# Fitting a nanobody to an acidic patch on a Bordetella ATPase

A glutamate stands out from a helix in the target, a predicted ATPase from Bordetella. Its carboxylate can pair with a positive charge or accept hydrogen bonds, while the carbons of its side chain offer a surface to lean on. Our binder, a 115-residue nanobody, starts out doing all of these things. Every structure and outcome here is a computational prediction, with no experimental measurement behind it.

Target sequence: MSARDEFRKALILLDHGKLGCGEDTLKKAIDMAKQESDPVSLVQALVCLGDLFCETGRPAKARPLLAEALDEQQSCEAQYDDLLAEEFGRARQLCGEQGWAVR

Starting nanobody: QVQLQESGGGLVQPGGSLRLSCAASGSIDDFYLMGWYRQPPGKQREWVATISKEGETFYADSVKGRFAISRDNAKNTVYLQMNDLKPEDTAVYYCNARDIFQASWGQGTQVTVSS

Computed backbone of the complex, before any changes:
């Protein structure tokens, strides 16, 4: 299974209210995206999990995930800025709400 | 897109209580998270509380033990019971309903805690 498939599975779990299972599946999708060198699935899963952590009172766990997603944007030199605009925008919004510096 | 309408805000003395309501319209309960945010005067909007589809609740540290979020599925309504209110709780309170990457927001209701 691909990281993309695992991310979609996580979204279905979250949509059904299975927050714990969805969280675990997002972590797996992140690991798979790194193994596959798939930056699109990586950013999607990082931002989704970071958002969940912020909205469930765990911002310290969100911080490294959101930072990694924004580092990925820099590494890709705008290649995915249009495709992932919502994800990058959300990551910056969450960091701003927490008072975290971002590039 | 679901419409959210907040009510129950007002002026209250420190130590007082308010109950905010957020009535959802135009949509069935497809949202995995609903919650409350607030924007204090001159500050950024900040997260307050979240309730999941299965009824699990989460709170910002600043409101734990004083605020309680709840839901009434029959009325498509989410509540925020706010007890022991303090001047720092003064803000516009916004209701939020989320699917994975989309959020619907209400227009906000003002809560003012003043001597």

Residues are numbered sequentially along each chain, rather than by an antibody scheme. The glutamate is target Glu55. Binder Tyr37 hydrogen bonds to it, Thr50 hydrogen bonds to its backbone, and Arg98 forms salt bridges with it and with target Asp51. Nearby, target Leu19 meets binder Tyr32, Leu33 and Phe58.

Each mutant is built on the running best and compared with it.

## Charges across the interface

The first mutant has histidine in place of binder Asp30, leucine in place of Glu54 and lysine in place of Arg98. The predicted effect is positive, and it becomes the running best.

Lys98, in CDR3, keeps the salt bridges to target Asp51 and Glu55, though it no longer lies against Glu55 and is still near the like-charged target Arg90. Leu54, in CDR2, stays on target Gly17 but gives up a salt bridge to target Lys18. Position 30, in CDR1, only grazes target Asp15 before and after, while binder Ile100 gains contact with that aspartate. Shedding negative charge may suit this acidic site, but this mutant cannot apportion credit among its changes.

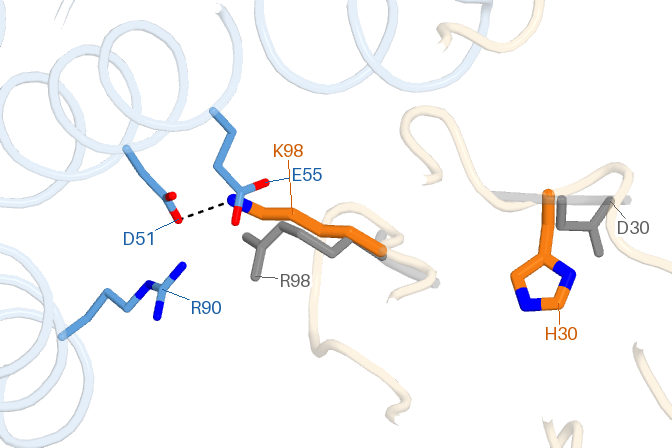
Lysine replaces Arg98 and histidine replaces Asp30, shown with target Asp51, Glu55 and Arg90; old side chains are gray, new ones orange and target residues blue. Throughout, dashed lines are the polar contacts of just the one model drawn; only those that persist from model to model count as bonds in the text.

Next comes lysine in place of binder His30, and the predicted effect is neutral. Lysine skims target Asp15 just as histidine does, forming no salt bridge, so a full positive charge seems to add little here. His30 stays.

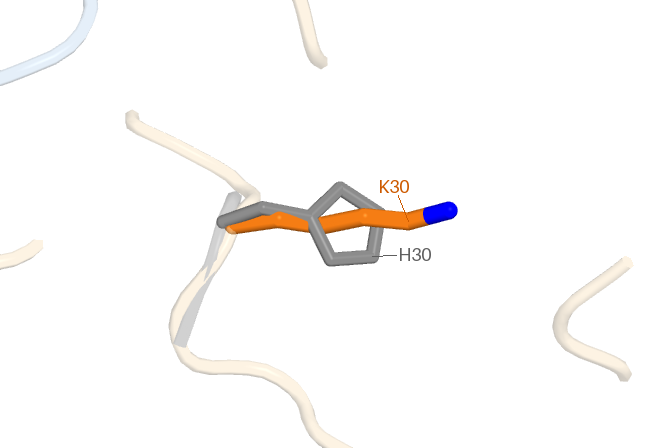
Lysine replaces His30, with no target residue close enough to be drawn.

## The surface around target Leu19

With alanine in place of both Leu33 and Thr50, and methionine in place of Phe58, the binder sees a negative predicted effect.

Leu33, in CDR1, rests on target Leu19 and Glu55, whereas alanine makes no lasting contact. Ala50 has no hydroxyl, and the hydrogen bond to the Glu55 backbone disappears. Met58 keeps target Thr56 but lets go of Leu19. Other contacts shift too, including new ones from binder Phe101 to target Phe7 and Val47. Uncovering Leu19 and losing the hydrogen bond are plausible costs, though no single change can be blamed.

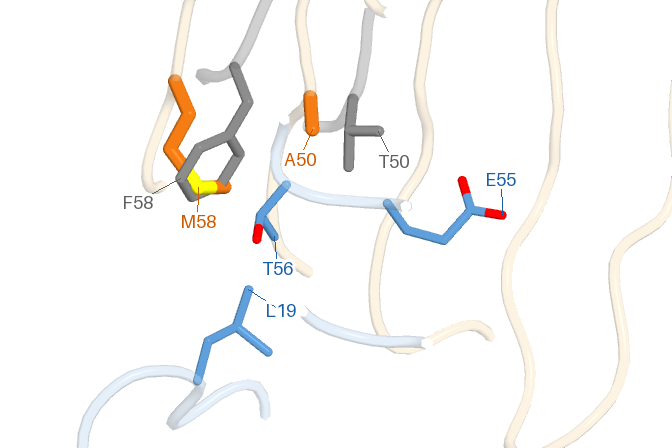
Methionine replaces Phe58 and alanine replaces Thr50, shown with target Leu19, Glu55 and Thr56.

Another mutant puts isoleucine in place of Lys53, valine in place of Glu56 and tyrosine in place of Phe58, all in the binder's CDR2. Its predicted effect is negative.

Lys53 hydrogen bonds to the backbone of target Asp15 and lies against Gly17. Isoleucine, with no side-chain donor, only brushes that stretch. Val56 loses the glutamate's faint contact with target Leu19, while Tyr58 keeps the contacts of phenylalanine. Binder Leu33 and Ser52 also slip off Leu19. The missing hydrogen bond is a reasonable suspect, but it is not tested alone.

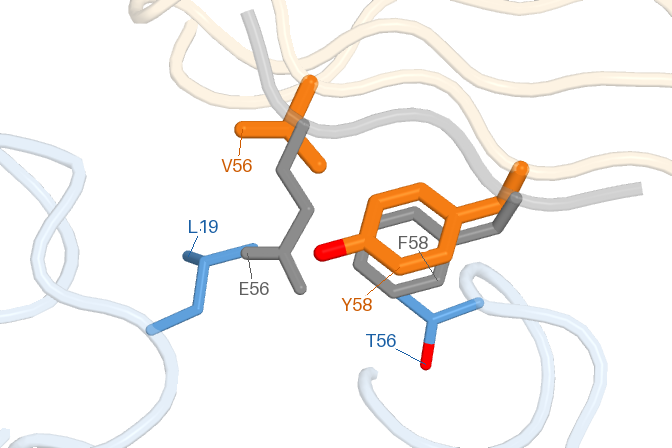
Tyrosine replaces Phe58 and valine replaces Glu56, shown with target Leu19 and Thr56.

Tyrosine in place of binder Leu33 has a strongly negative predicted effect. The ring retains target Leu19 and Glu55 and reaches Leu52 as well, and binder Thr50 engages Glu55 more fully. Meanwhile, binder Tyr32 shifts from target Leu19 to Asp15, and Ile100 loses Asp15. The ring may be too bulky to fit without disturbing its neighbors. Touching more of the target does not guarantee a better design.

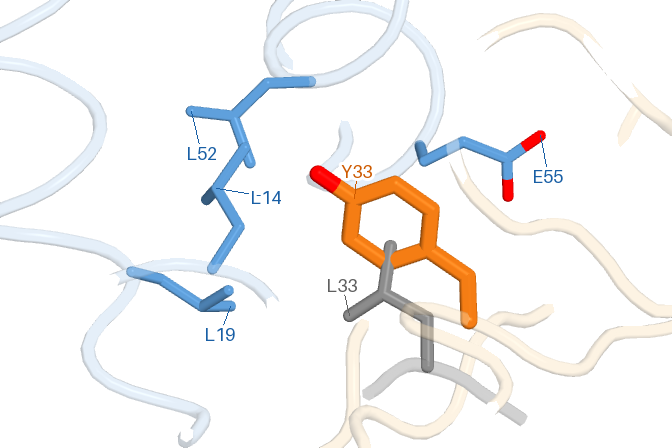
Tyrosine replaces Leu33, shown with target Leu14, Leu19, Leu52 and Glu55.

For asparagine in place of binder Ser52, the predicted effect is negative. Both side chains sit against target Leu19, although binder Tyr32 loses its contact there. A larger polar amide may be awkward beside a leucine, but the contacts do not settle the cause.

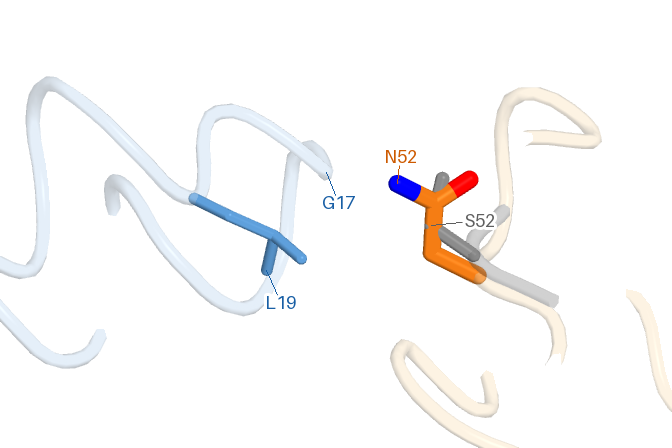
Asparagine replaces Ser52, shown with target Gly17 and Leu19.

Tyrosine in place of binder Phe58, now by itself, is neutral in its predicted effect. Either ring spans target Leu19 and Thr56, and the hydroxyl appears to be tolerated. That points to the changes at binder positions 53 and 56 as the likelier trouble in the earlier CDR2 mutant. Phe58 is retained.

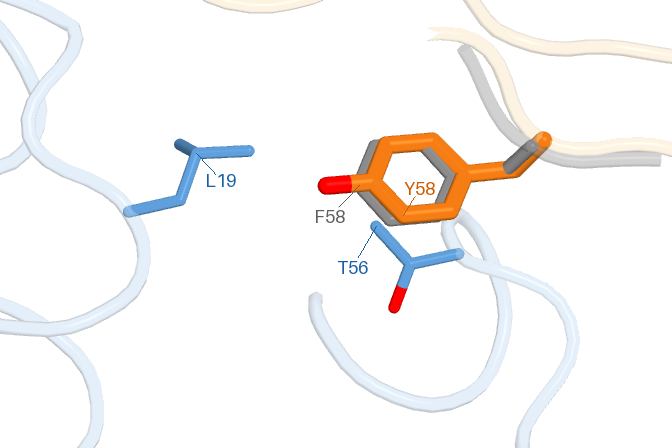
Tyrosine replaces Phe58, shown with target Leu19 and Thr56.

## The edges of CDR3 and CDR1

Serine in place of binder Ala103 brings a positive predicted effect and joins the running best. Neither residue has a lasting contact with the target, so the interface does not explain the gain. An influence on the shape or solvation of CDR3 is possible.

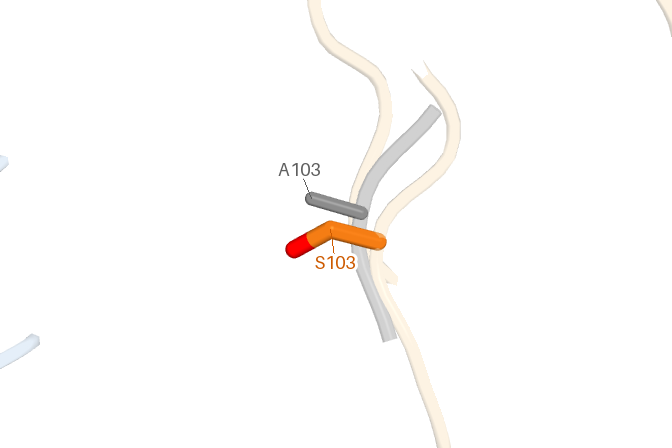
Serine replaces Ala103, with no target residue close enough to be drawn.

Aspartate in place of binder His30 restores the starting residue, and the predicted effect is negative. The position still only grazes target Asp15. Elsewhere, binder Lys53 loses target Gly17 and Lys98 settles against Glu55. Since histidine and lysine fare alike, the problem may be a negative charge near Asp15. This also suggests that His30 contributes to the first mutant's gain.

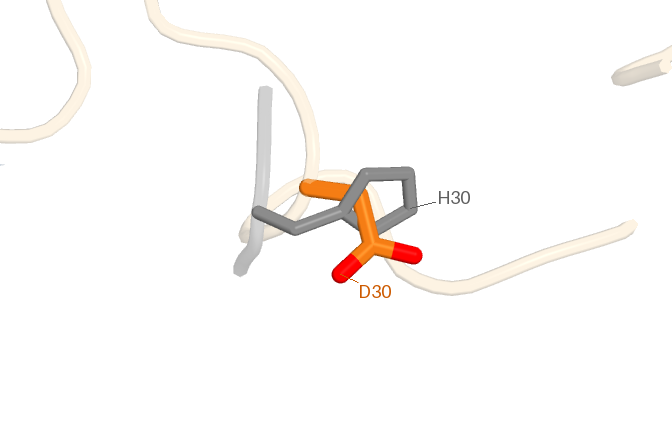
Aspartate replaces His30, with no target residue close enough to be drawn.

The binder then takes aspartate in place of Asn96, in CDR3, with a negative predicted effect. The neutral amide makes only glancing contact with target Glu55, while aspartate sets a like charge close to it. Some repulsion is plausible in this design, and Asn96 stays.

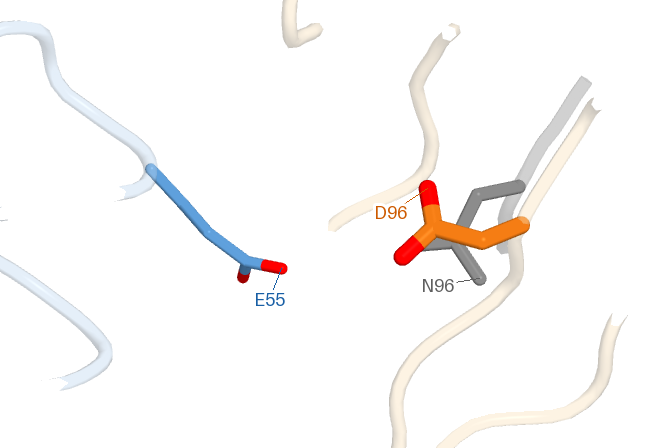
Aspartate replaces Asn96, shown with target Glu55.

## The binder's aromatic side chains

When leucine stands in place of binder Phe58, the predicted effect is strongly negative. Leucine holds target Thr56 but misses Leu19. Among wider shifts, binder Trp47 comes off target Glu55, Ile100 leaves Asp15, and Lys53 trades Gly17 for a salt bridge to Asp15.

Phenylalanine and tyrosine both reach Leu19, while leucine and methionine do not. The position seems to need the breadth of an aromatic ring, beyond simply being hydrophobic.

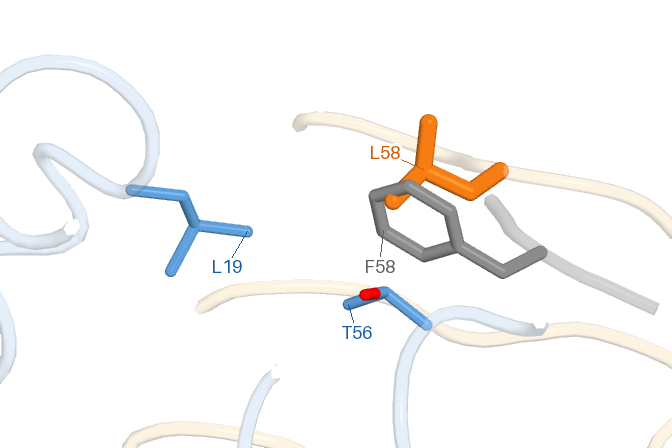
Leucine replaces Phe58, shown with target Leu19 and Thr56.

Serine in place of binder Tyr32 gives a large negative predicted effect. The CDR1 tyrosine covers target Leu14 and Leu19, but serine barely reaches Leu14 and Asp15. Binder Lys53 picks up target His16, and Lys98 leans on Glu55. These gains apparently cannot make up for the nonpolar surface that the ring buries.

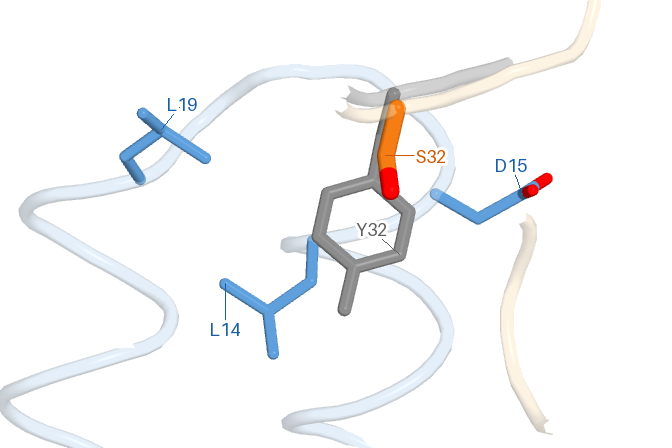
Serine replaces Tyr32, shown with target Leu14, Asp15 and Leu19.

## Along CDR3 and across to CDR1

With glycine in place of binder Gln102, the predicted effect is positive, and the change is carried forward. Neither residue holds a contact with the target, so the cause is unclear, though glycine may let the loop bend more comfortably. Binder Tyr32 loses target Leu19 even as the design improves, which suggests that Leu14 is its more important partner.

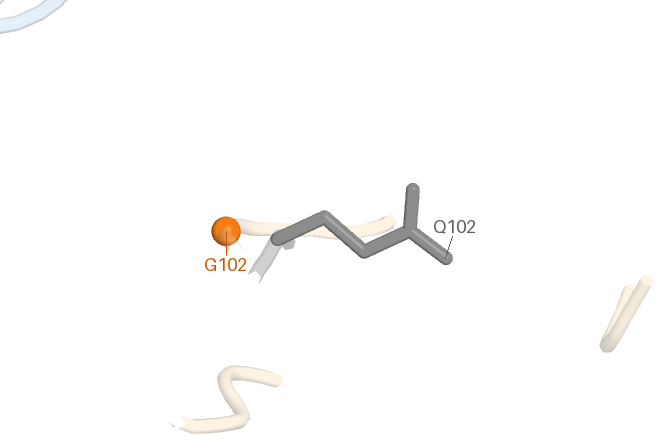
Glycine replaces Gln102, with no target residue close enough to be drawn.

Proline in place of binder Ile100 yields a negative predicted effect. Isoleucine lies across target Leu11 and Asp15, whereas proline keeps only Leu11. Binder Lys98 also loses its salt bridge to target Glu55. Proline's constrained backbone may reshape the loop and pull that lysine out of position.

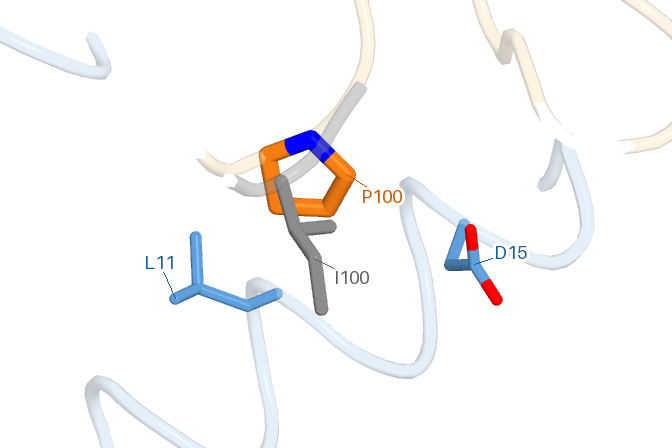
Proline replaces Ile100, shown with target Leu11 and Asp15.

Aspartate in place of binder Asn96 returns, now alongside Gly102, and the predicted effect is neutral. It again puts a like charge near target Glu55, where asparagine hardly makes contact. Any repulsion therefore seems modest or dependent on the rest of the loop. The change helps in neither setting, and Asn96 is kept.

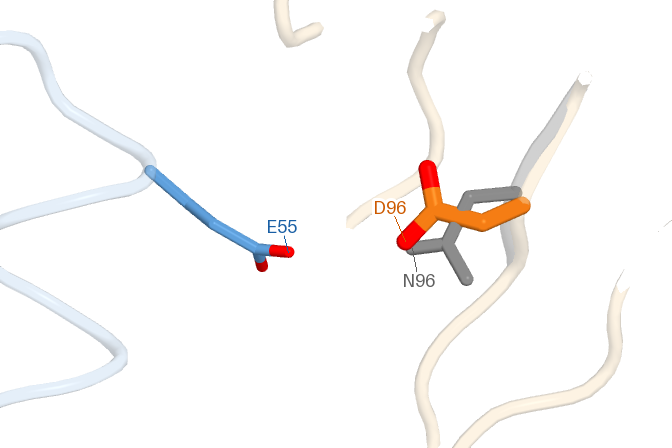
Aspartate replaces Asn96 in the design carrying Gly102, shown with target Glu55.

A further mutant gives the binder aspartate in place of His30, tyrosine in place of Phe31 and lysine in place of Asp99. Here the predicted effect is strongly negative.

None of the new side chains makes lasting contact with the target, but their neighbors move. Binder Lys98 loses its salt bridge to target Glu55, Lys53 leaves Gly17 and Ile100 trades Asp15 for Leu14, while Tyr32 and Phe101 pick up Leu19 and Phe7. Asp30 is already unfavorable alone, and the other changes may disturb the loops, but their shares cannot be separated.

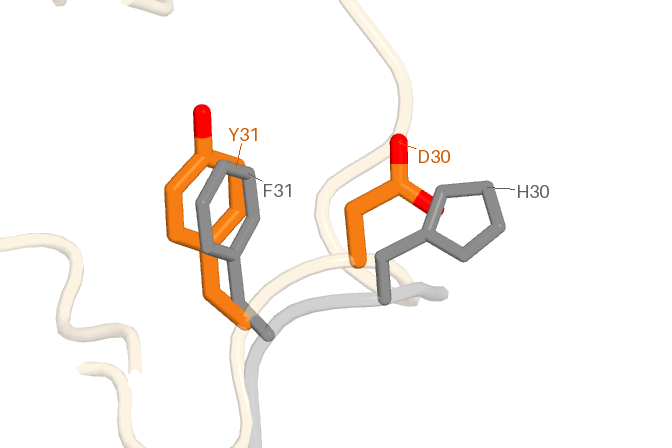
Aspartate replaces His30 and tyrosine replaces Phe31, with no target residue close enough to be drawn.

## The whole interface

The best design overall carries His30, Leu54, Lys98, Gly102 and Ser103. Its predicted effect relative to the start is strongly positive, and its interface is modelled with confidence. The framework takes part too, with binder Gln44 hydrogen bonding to the backbone of target Gly96 and Arg45 forming a salt bridge to target Glu97.

Final nanobody: QVQLQESGGGLVQPGGSLRLSCAASGSIDHFYLMGWYRQPPGKQREWVATISKLGETFYADSVKGRFAISRDNAKNTVYLQMNDLKPEDTAVYYCNAKDIFGSSWGQGTQVTVSS

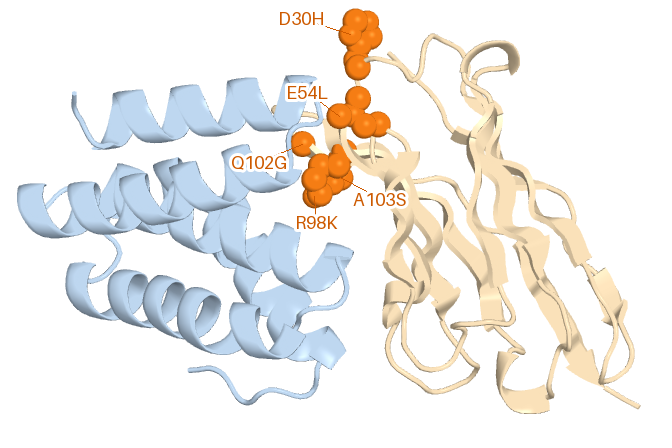
The whole final complex, with the target pale blue, the binder pale orange and the side chains that differ from the start as orange spheres.

The predictions favor a binder that meets target Asp51 and Glu55 with a positive side chain at position 98. Hydrogen bonds from Tyr37 and Thr50 to Glu55, and from Lys53 to the Asp15 backbone, complete that polar arrangement, though they are not tested individually.

On the nonpolar side, they favor an aromatic ring at binder position 58 across target Leu19 and Thr56, a mid-sized leucine at 33 and a small serine at 52 beside Leu19, Tyr32 over Leu14, and Ile100 on Leu11. Away from the target, glycine at 102 and serine at 103 are preferred, for reasons the contacts do not reveal.

The binder changes to avoid, by these predictions, are aspartate at 30, tyrosine at 33, asparagine at 52, proline at 100 and the loss of the ring at 32 or 58. Aspartate at 96, close to target Glu55, is neutral at best.